# Tuning an antibody Fv against a DNA primase domain protein

The target is a DNA primase/nucleoside triphosphatase C-terminal domain-containing protein.

Target sequence: MVDEFIRNKIVKSPGAVLSQNEVYEKYKKFCCEQNEKAETKIWFGRKMNIFGFSSKQISKNERIYFDFLVAD

Starting Fv, numbered sequentially along each chain: VH: QVQLKESGPGLVAPSQSLSITCTVSGFSLSEYPVSWIRQPPGKGLEWLGVIDMVGDTDYNSAFLSRLSISKDNSKSQVFLKMNSLQTDDTAIYYCVRLDDEFLAVWGAGTTVTVSS VL: DVLMTQTPLSLPVSLGDQASISCRSSQSLDLGGLPAFLEWYLQKPGQSPQLLIYKASNRASGVPDRFSGSGSGTDFTLKINRVEAEDLGLYYCFQGLHPPPTFGGGTKLEIK

Structure prediction before any mutation:
């Protein structure tokens, strides 16, 4: 489902910034709409990184993504 | 110099709990995930679980009910706890640092024997 | 769980031989236009495993060019051009793409 989420919802947008939590919640919503089980946040983050969408840690419990938006 | 060192009990009786401490040096646990992997005697490797930079965990479903991973960044320690040990839990237990999602740096491992 | 099947289980060789190890996964490890997410590890006698190959064909830092990986989908091969004594040990393929991560059963490279 992460690969499908990327294909259907991720829109490359140089300079955009999104929190990891916000992106993960949208991923879970996408999985729910597809009647599929979402992967855990760790596995979501791992697959996002494998597909070239890396996040950066900006505080103890906060990570952000760069250069994309999530379509509604 | 990056190192991971496991410290465990050696011998544990069946039905008891296992606790292993992984002490890391040369890097911060806030920068790298750490996985636990075990190797039963004469058998292959088994992935147990992972703890990420922010403390979130994921476990192999085969161990989910009895496995817990935690860490203390200030002590540079990662902890593995496994309940309800049986003799087939005898293995070498490794902690492993992940670099870019790869099992890049392994500890030397600690042998745990489950025997009455 | 993704089953990783390695063949052979034991591979006796003479020094200088070419060695070839096969790994087959029960699910595709392809990443839609990216190299397959398949890794190879070597465990030398008395040591921890070490990364040899990542993304099917990329050698890890410090790994000699006599090691090469190939394959895609469900079929993967590790080749050693001219086996040296330091290459002896247990070889594992590994997939970390589909939870839970799983290893192959191992291939023992040994002197015949």
């Amino acid at each position: 489902m992460v690969d499908e989420f990327i294909r259907n919802k991720i829109v490359k947008s140089p300079g955009a910034v999104l929190s990891q939590n916000e992106v993960y919640e949208k991923y879970k919503k996408f999985c729910c709409e597809q009647n599929e089980k979402a992967e855990t946040k760790i596995w979501f983050g791992r697959k996002m990184n494998i597909f070239g969408f890396s996040s950066k840690q900006i505080s103890k419990n906060e990570r952000i993504y760069f250069d994309f938006l999530v379509a509604d | 110099q990056v190192q991971l060192k496991e410290s465990g009990p050696g011998l544990v009786a069946p039905s008891q709990s296992l606790s292993i401490t992984c002490t890391v040096s040369g890097f911060s646990l806030s920068e790298y995930p750490v996985s636990w992997i075990r190797q039963p005697p004469g058998k292959g490797l088994e992935w147990l679980g992972v703890i990420d930079m922010v403390g979130d965990t994921d476990y192999n479903s085969a161990f989910l009910s009895r496995l817990s991973i935690s860490k203390d960044n200030s002590k540079s320690q990662v902890f593995l706890k496994m309940n309800s040990l049986q003799t087939d839990d005898t293995a070498i237990y490794y902690c492993v640092r992940l670099d870019d999602e790869f099992l890049a740096v392994w500890g030397a491992g600690t042998t745990v024997t489950v025997s009455s | 769980d993704v089953l990783m099947t390695q063949t052979p289980l034991s591979l006796p060789v003479s020094l200088g031989d070419q060695a070839s190890i096969s790994c087959r996964s029960s699910q595709s490890l392809d990443l839609g236009g990216l190299p397959a997410f398949l890794e190879w590890y070597l465990q030398k006698p008395g040591q921890s495993p070490q990364l040899l190959i990542y993304k099917a064909s990329n050698r890890a830092s410090g790994v000699p060019d006599r090691f090469s990986g190939s394959g895609s989908g469900t079929d993967f091969t590790l080749k050693i051009n001219r086996v040296e004594a330091e290459d002896l040990g247990l070889y594992y393929c590994f997939q970390g793409l589909h939870p839970p991560p799983t290893f192959g059963g191992g291939t023992k490279l040994e002197i015949k």

Every structure and outcome here is a computed prediction, and none has been confirmed by experiment.

## Step 1: VL Gly96

With VL Gly96 to Ile included, the binder is predicted to track the starting design closely. Glycine, in CDR-L3, only grazes target Trp43 and Arg46, whereas isoleucine rests against both and makes a backbone hydrogen bond to Arg46. VH Val50 and VH Asp100 also gain contacts with this patch. The added contacts bring no clear benefit, so the starting sequence remains the working design.

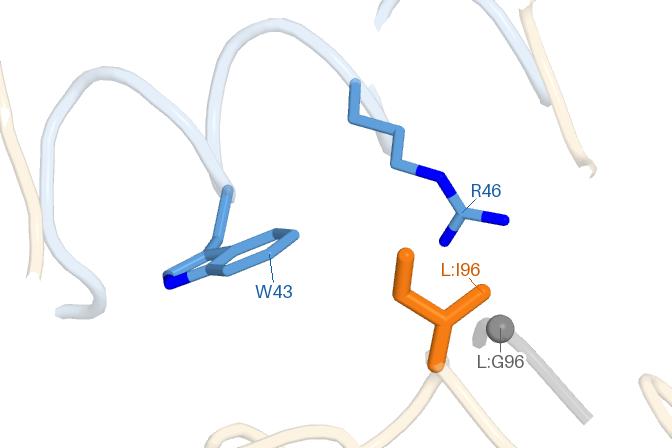
VL Gly96 to Ile beside target Trp43 and Arg46, with the old side chain gray, the new one orange and target residues blue. In every panel, a dashed line is a polar contact in that particular model; the text follows the consensus of the predictions, so the two can differ.

## Step 2: VH Val54 and VL Leu34, Phe37 and His98

With VH Val54 to Ile, VL Leu34 to Arg, VL Phe37 to Leu and VL His98 to Leu introduced, predicted affinity falls. Beforehand, VH Val54 touches target Asn61, while VL Leu34 and Phe37 cover target Phe51 and Ile50, respectively. Arginine may suit that hydrophobic patch poorly, but the variant cannot be placed reliably and no single substitution can be blamed. All are dropped.

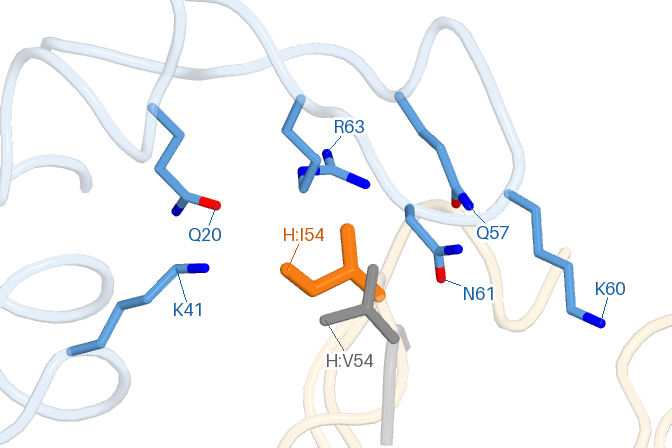
VH Val54 to Ile, with target residues including Gln57, Asn61 and Arg63.

## Step 3: VH Asp58 and VL Pro101

Relative to the working design, VH Asp58 to Glu with VL Pro101 to Ile makes the modelled interaction neither stronger nor weaker. Aspartate hydrogen-bonds to target Trp43; the longer glutamate bonds to target Thr40 instead and lies against the tryptophan. VL position 101 contacts Trp43 with either side chain. This looks like an even trade, and neither substitution is kept.

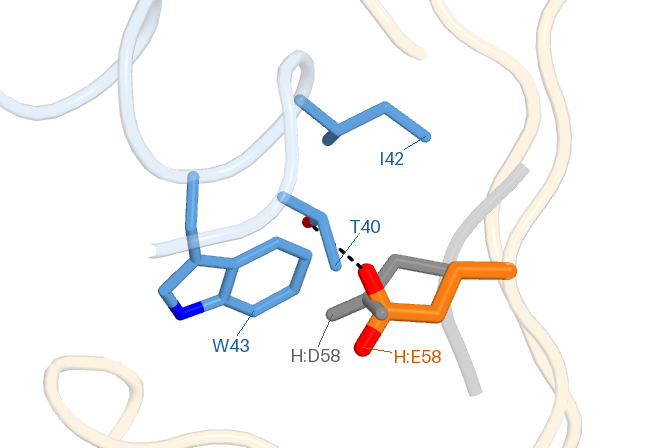
VH Asp58 to Glu near target Thr40, Ile42 and Trp43.

## Step 4: VH Met53, Asp58 and Asp100 and VL Phe37

When it carries VH Met53 to Gln, VH Asp58 to Glu, VH Asp100 to Ala and VL Phe37 to Gln, the binder is expected to outbind the working design. VH Glu58 now touches and hydrogen-bonds to both target Thr40 and Trp43. The glutamines preserve their predecessors' contacts, VH Gln53 with target Arg63 and VL Gln37 with target Ile50. VH Ala100 skims target Arg46 and Asn49, where aspartate had no stable partner.

Elsewhere, VL Leu34 reaches target Ile50, and VL Leu97 loses its backbone hydrogen bond to target Lys47. Glutamate's reach may contribute, but the gain belongs to the group, and all four substitutions enter the working design.

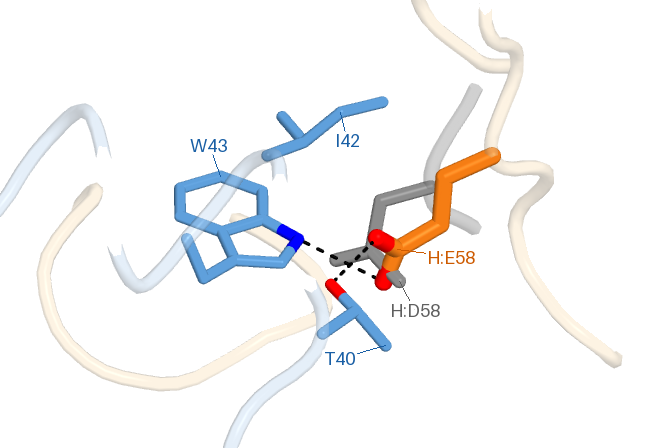
VH Asp58 to Glu, shown with target Thr40, Ile42 and Trp43.

## Step 5: VL Gly96 and Pro101

With VL Gly96 to Asp and VL Pro101 to Asp introduced, computed affinity falls sharply. In the working design, the glycine makes a backbone hydrogen bond to target Arg46 and the proline sits against target Trp43. The variant has no dependable binding geometry and is discarded. Burying carboxylates beside an aromatic ring plausibly costs more than the nearby arginine repays.

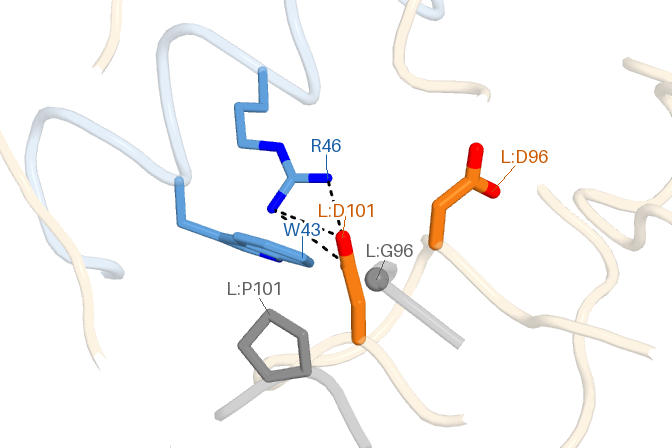
VL Pro101 to Asp and VL Gly96 to Asp near target Trp43 and Arg46.

## Step 6: VL Gly96

Relative to the working design, VL Gly96 to Ile leaves the predicted interaction about as strong. Isoleucine again meets target Trp43 and Arg46, this time giving up glycine's backbone hydrogen bond to Arg46. VL Leu97 regains its bond to target Lys47, while VL Gln37 leaves target Ile50. Gains and losses appear to cancel, and glycine stays.

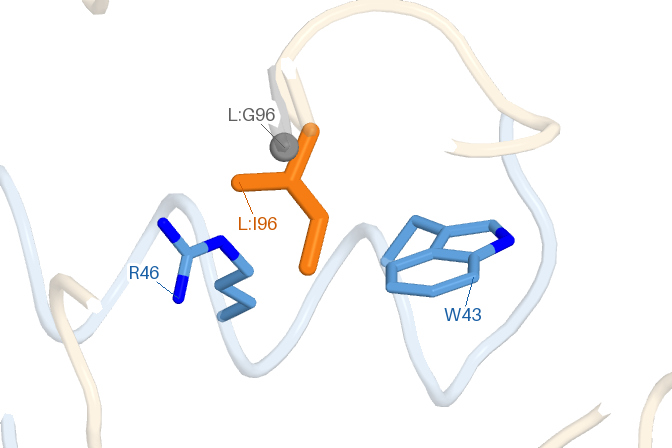
VL Gly96 to Ile alongside target Trp43 and Arg46.

## Step 7: VH Ser30

With VH Ser30 to Thr included, the binder is predicted to underperform the working design. Both residues make a backbone hydrogen bond from CDR-H1 to target Arg63, and threonine, larger by a methyl group, also touches target Gln57. The contacts do not explain the decline. Serine is retained at this step.

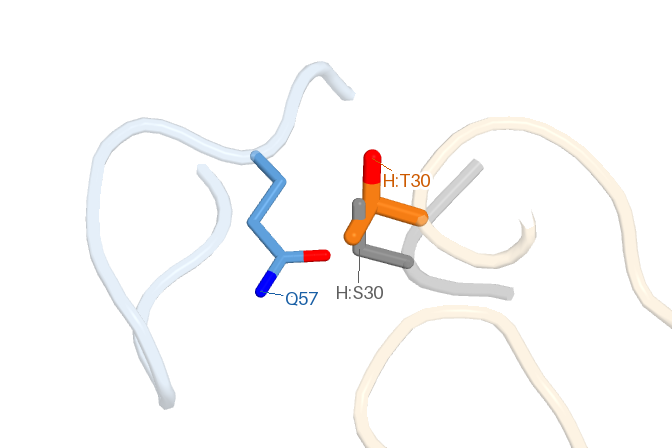
VH Ser30 to Thr beside target Gln57.

## Step 8: VL Leu97

Once VL Leu97 to Phe is introduced, modelled affinity drops steeply. Leucine lies against target Lys47, whose long hydrocarbon stem offers a nonpolar surface. A rigid aromatic ring may not fit the same space, although the variant yields no trustworthy complex in which to check this. Leucine stays.

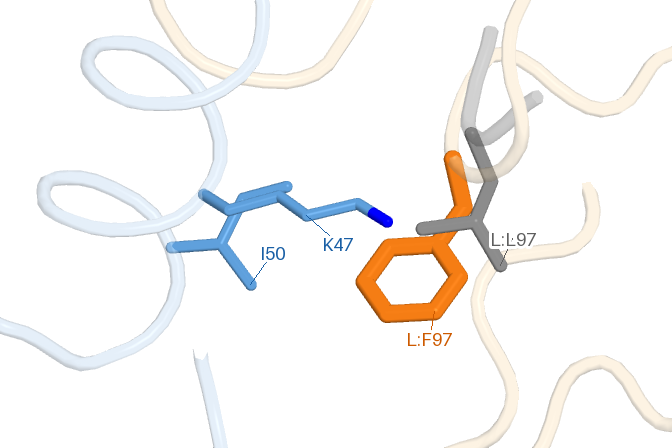
VL Leu97 to Phe near target Lys47 and Ile50.

## Step 9: VH Glu58, Asp99 and Ala100 and VL Leu34

Relative to the working design, VH Glu58 to Arg, VH Asp99 to Gly, VH Ala100 to Leu and VL Leu34 to Asp make the predicted interaction much weaker. The set reverses the charge that faces target Thr40 and Trp43, alters CDR-H3 beside target Arg46, and puts an acid where leucine covered target Ile50 and Phe51. Any of these could hurt, and no reliable placement emerges. The set is rejected.

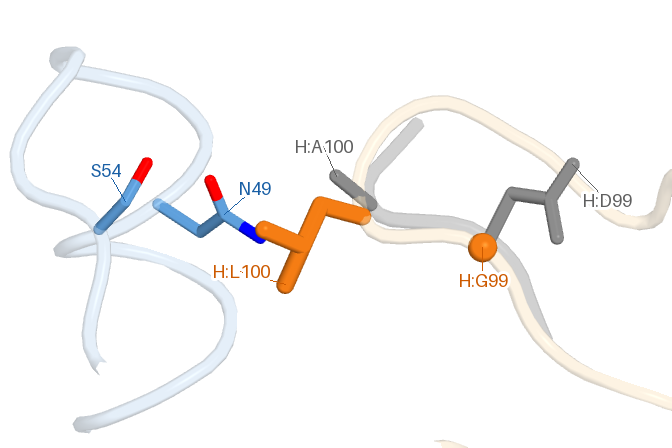
VH Ala100 to Leu and VH Asp99 to Gly, laid onto the earlier design's pose, with target Asn49 and Ser54.

## Step 10: VH Phe102

Carrying VH Phe102 to Tyr, the binder is expected to stay level with the working design. Phenylalanine only brushes target Arg46, and tyrosine has no consistent target contact. The position seems too peripheral for an added hydroxyl to matter, and phenylalanine remains.

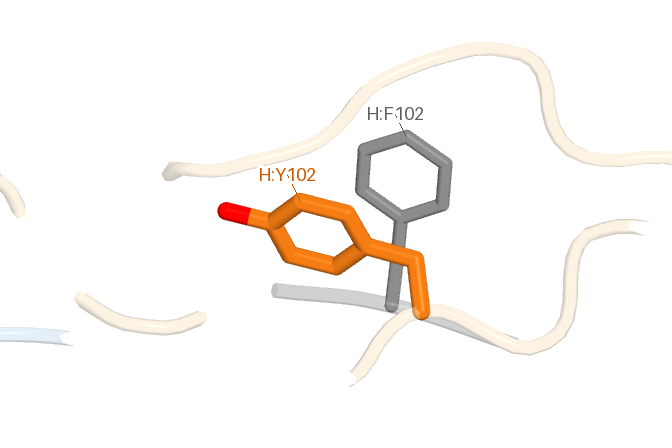
VH Phe102 to Tyr, with no target residue close enough to be drawn.

## Step 11: VL Glu39

With VL Glu39 to Asp introduced, computed affinity falls. Glutamate just reaches target Arg46, while the shorter aspartate loses touch with the target. Opposite charges attract without close packing, so drawing the acid away from the arginine may explain the loss. Glutamate is kept.

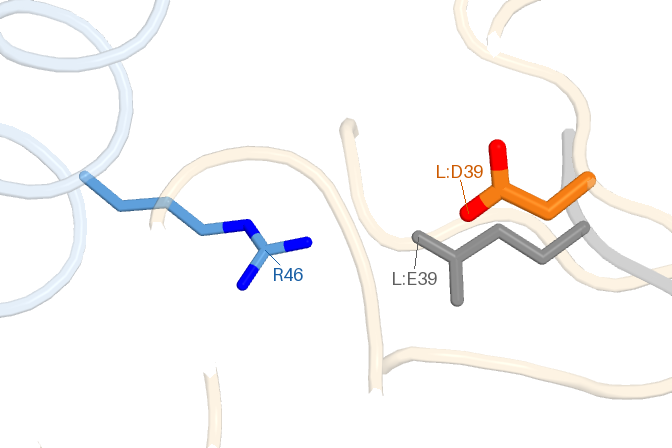
VL Glu39 to Asp, shown with target Arg46.

## Step 12: VH Gln53

Relative to the working design, VH Gln53 to Glu makes the modelled interaction weaker. Glutamate keeps glutamine's packing against target Arg63 and adds a salt bridge, and VH Glu101 gains contact with target Ile50. These contacts do not account for the result; one possibility is that stripping water from the new charge costs more than the bridge returns. Glutamine stays.

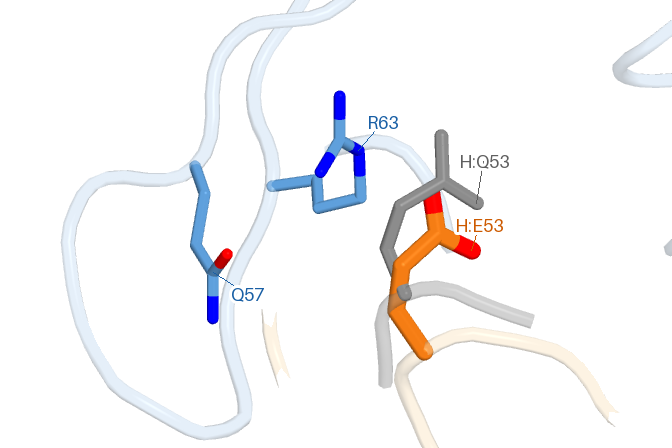
VH Gln53 to Glu near target Gln57 and Arg63.

## Step 13: VH Pro33

With VH Pro33 to Tyr included, the binder is predicted to outbind the working design by a wide margin. Proline makes no lasting contact from this CDR-H1 position. Tyrosine lies against target Ile42 and hydrogen-bonds to the backbone of target Ile42 and Arg46. Its ring and hydroxyl probably suit this helix by offering nonpolar surface and a polar anchor together.

VH Leu98 also meets target Arg46, and VL Leu97 recovers its backbone bond to target Lys47. VL Leu31, Leu34 and Gln37 all release target Ile50, suggesting that those contacts are dispensable here. The tyrosine joins the working design.

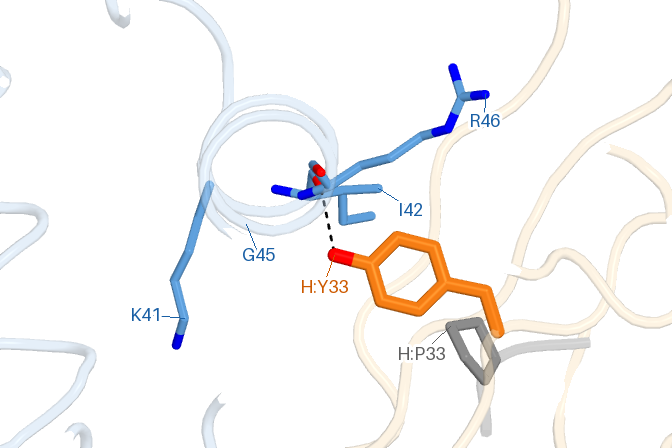
VH Pro33 to Tyr with target Lys41, Ile42, Gly45 and Arg46.

## Step 14: VL Leu31

With VL Leu31 to Val introduced, predicted affinity falls a long way. Both side chains touch target Phe51, but VH Tyr33 loses its bond to the backbone of target Arg46 and VH Ser30 leaves target Gln57. New contacts from VH Glu58 and Asp99 do not compensate. The shorter valine may shift the whole Fv as it reaches the phenylalanine. Leucine is retained.

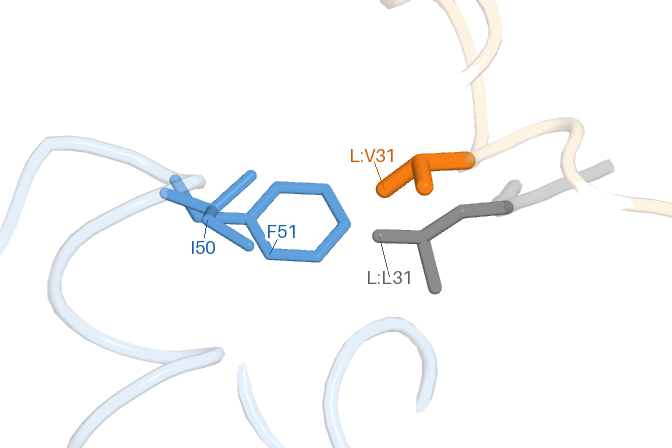
VL Leu31 to Val beside target Ile50 and Phe51.

## Step 15: VH Ser30 and Leu98

Relative to the working design, VH Ser30 to Thr with VH Leu98 to Met makes the computed interaction stronger. Threonine keeps the contacts serine now has with target Gln57 and Arg63. In CDR-H3, leucine touches target Arg46, whereas the flexible, unbranched methionine also reaches target Trp43.

Methionine is a tempting explanation, since threonine alone was unfavorable in step 7. However, the background has changed and methionine is not tested alone, so the credit stays with the pair. Both are carried forward.

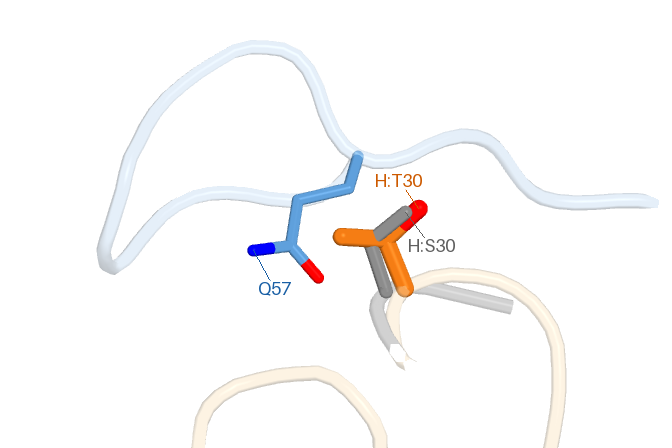
VH Ser30 to Thr, shown with target Gln57.

## Step 16: VH Val50, Gln53 and Asp99 and VL Leu31

When it carries VH Val50 to Gly, VH Gln53 to Ser, VH Asp99 to Gly and VL Leu31 to Glu, the binder is expected to fall far short of the working design. The VH substitutions trim side chains facing target Ile42, Arg63 and Arg46, respectively, and the VL substitution presents a charge to target Phe51. Lost packing is a plausible cause, though the variant's position on the target is uncertain. None is kept.

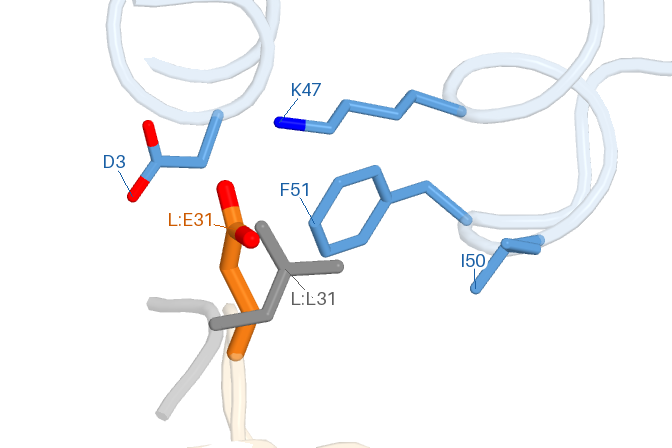
VL Leu31 to Glu with target Asp3, Lys47, Ile50 and Phe51.

## Step 17: VL Pro99

With VL Pro99 to Arg introduced, modelled affinity declines. Arginine still contacts target Trp43, but hydrogen bonds disappear between VH Tyr33 and target Arg46, VH Glu58 and target Trp43, and VL Leu97 and target Lys47. Added packing at target Thr40 and Ile50 does not offset this. Proline may hold CDR-L3 in a shape that supports those bonds, and it stays.

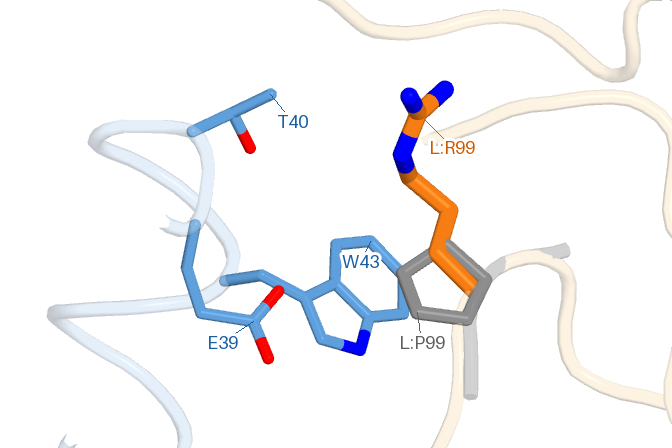
VL Pro99 to Arg near target Glu39, Thr40 and Trp43.

## Step 18: VH Val54 and Glu58 and VL Leu97 and Pro99

Relative to the working design, VH Val54 to Ala, VH Glu58 to Asp, VL Leu97 to Ile and VL Pro99 to Ser make the predicted interaction far weaker. Alanine gives up valine's packing against target Asn61 and Arg63. Aspartate bonds to target Trp43 but no longer to Thr40, and isoleucine keeps only the backbone bond to target Lys47. VH Asp56 also loses its salt bridge with target Lys41. Serine adds a hydrogen bond to target Trp43, but the losses seem to dominate, and the set is dropped.

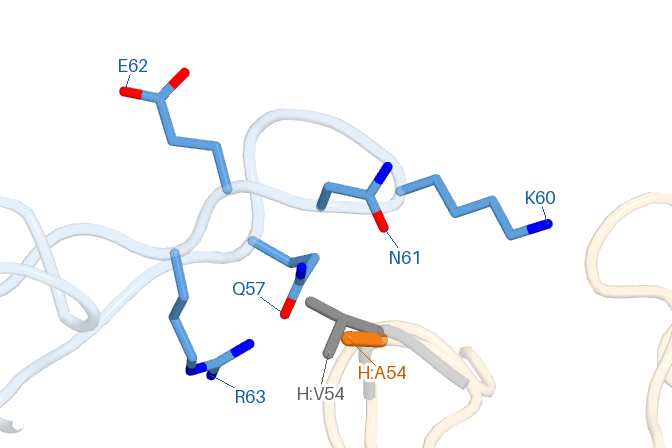
VH Val54 to Ala with target Gln57, Lys60, Asn61, Glu62 and Arg63.

## The final design and what the target wants

The best design is that of step 15, with a confidently modelled interface and far better predicted binding than the start. It carries VH Ser30 to Thr, Pro33 to Tyr, Met53 to Gln, Asp58 to Glu, Leu98 to Met and Asp100 to Ala, plus VL Phe37 to Gln.

Final sequence: VH: QVQLKESGPGLVAPSQSLSITCTVSGFSLTEYYVSWIRQPPGKGLEWLGVIDQVGDTEYNSAFLSRLSISKDNSKSQVFLKMNSLQTDDTAIYYCVRMDAEFLAVWGAGTTVTVSS VL: DVLMTQTPLSLPVSLGDQASISCRSSQSLDLGGLPAQLEWYLQKPGQSPQLLIYKASNRASGVPDRFSGSGSGTDFTLKINRVEAEDLGLYYCFQGLHPPPTFGGGTKLEIK

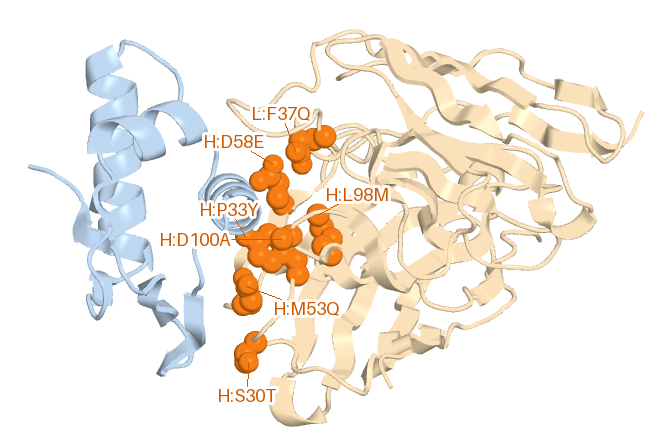
The whole final complex, with the target pale blue, the binder pale orange and side chains that differ from the start as orange spheres.

The predictions favor a binder centered on target Ile42, Trp43 and Arg46. Tyrosine at VH 33, which grips the helix backbone, is the clearest single gain. Around target Trp43, they favor nonpolar residues (VH Trp47 and Met98, VL Pro99 and Pro101) edged by hydrogen bonds from VH Glu58, though the methionine and glutamate gained only alongside other substitutions.

On one flank, the favored design uses leucines: VL 31 and 34 against target Phe51, and VL 97 against target Lys47. On the other, VH Thr30, Gln53 and Val54 meet target Arg63 without a charge, while VH Asp56 pairs with target Lys41.

The predictions argue against valine at VL 31, phenylalanine at VL 97, arginine at VL 99 and a shorter acid at VL 39. Combinations that put charges on the hydrophobic contacts also fare poorly, and at VH 53 neutral glutamine is preferred even to a glutamate that forms a salt bridge.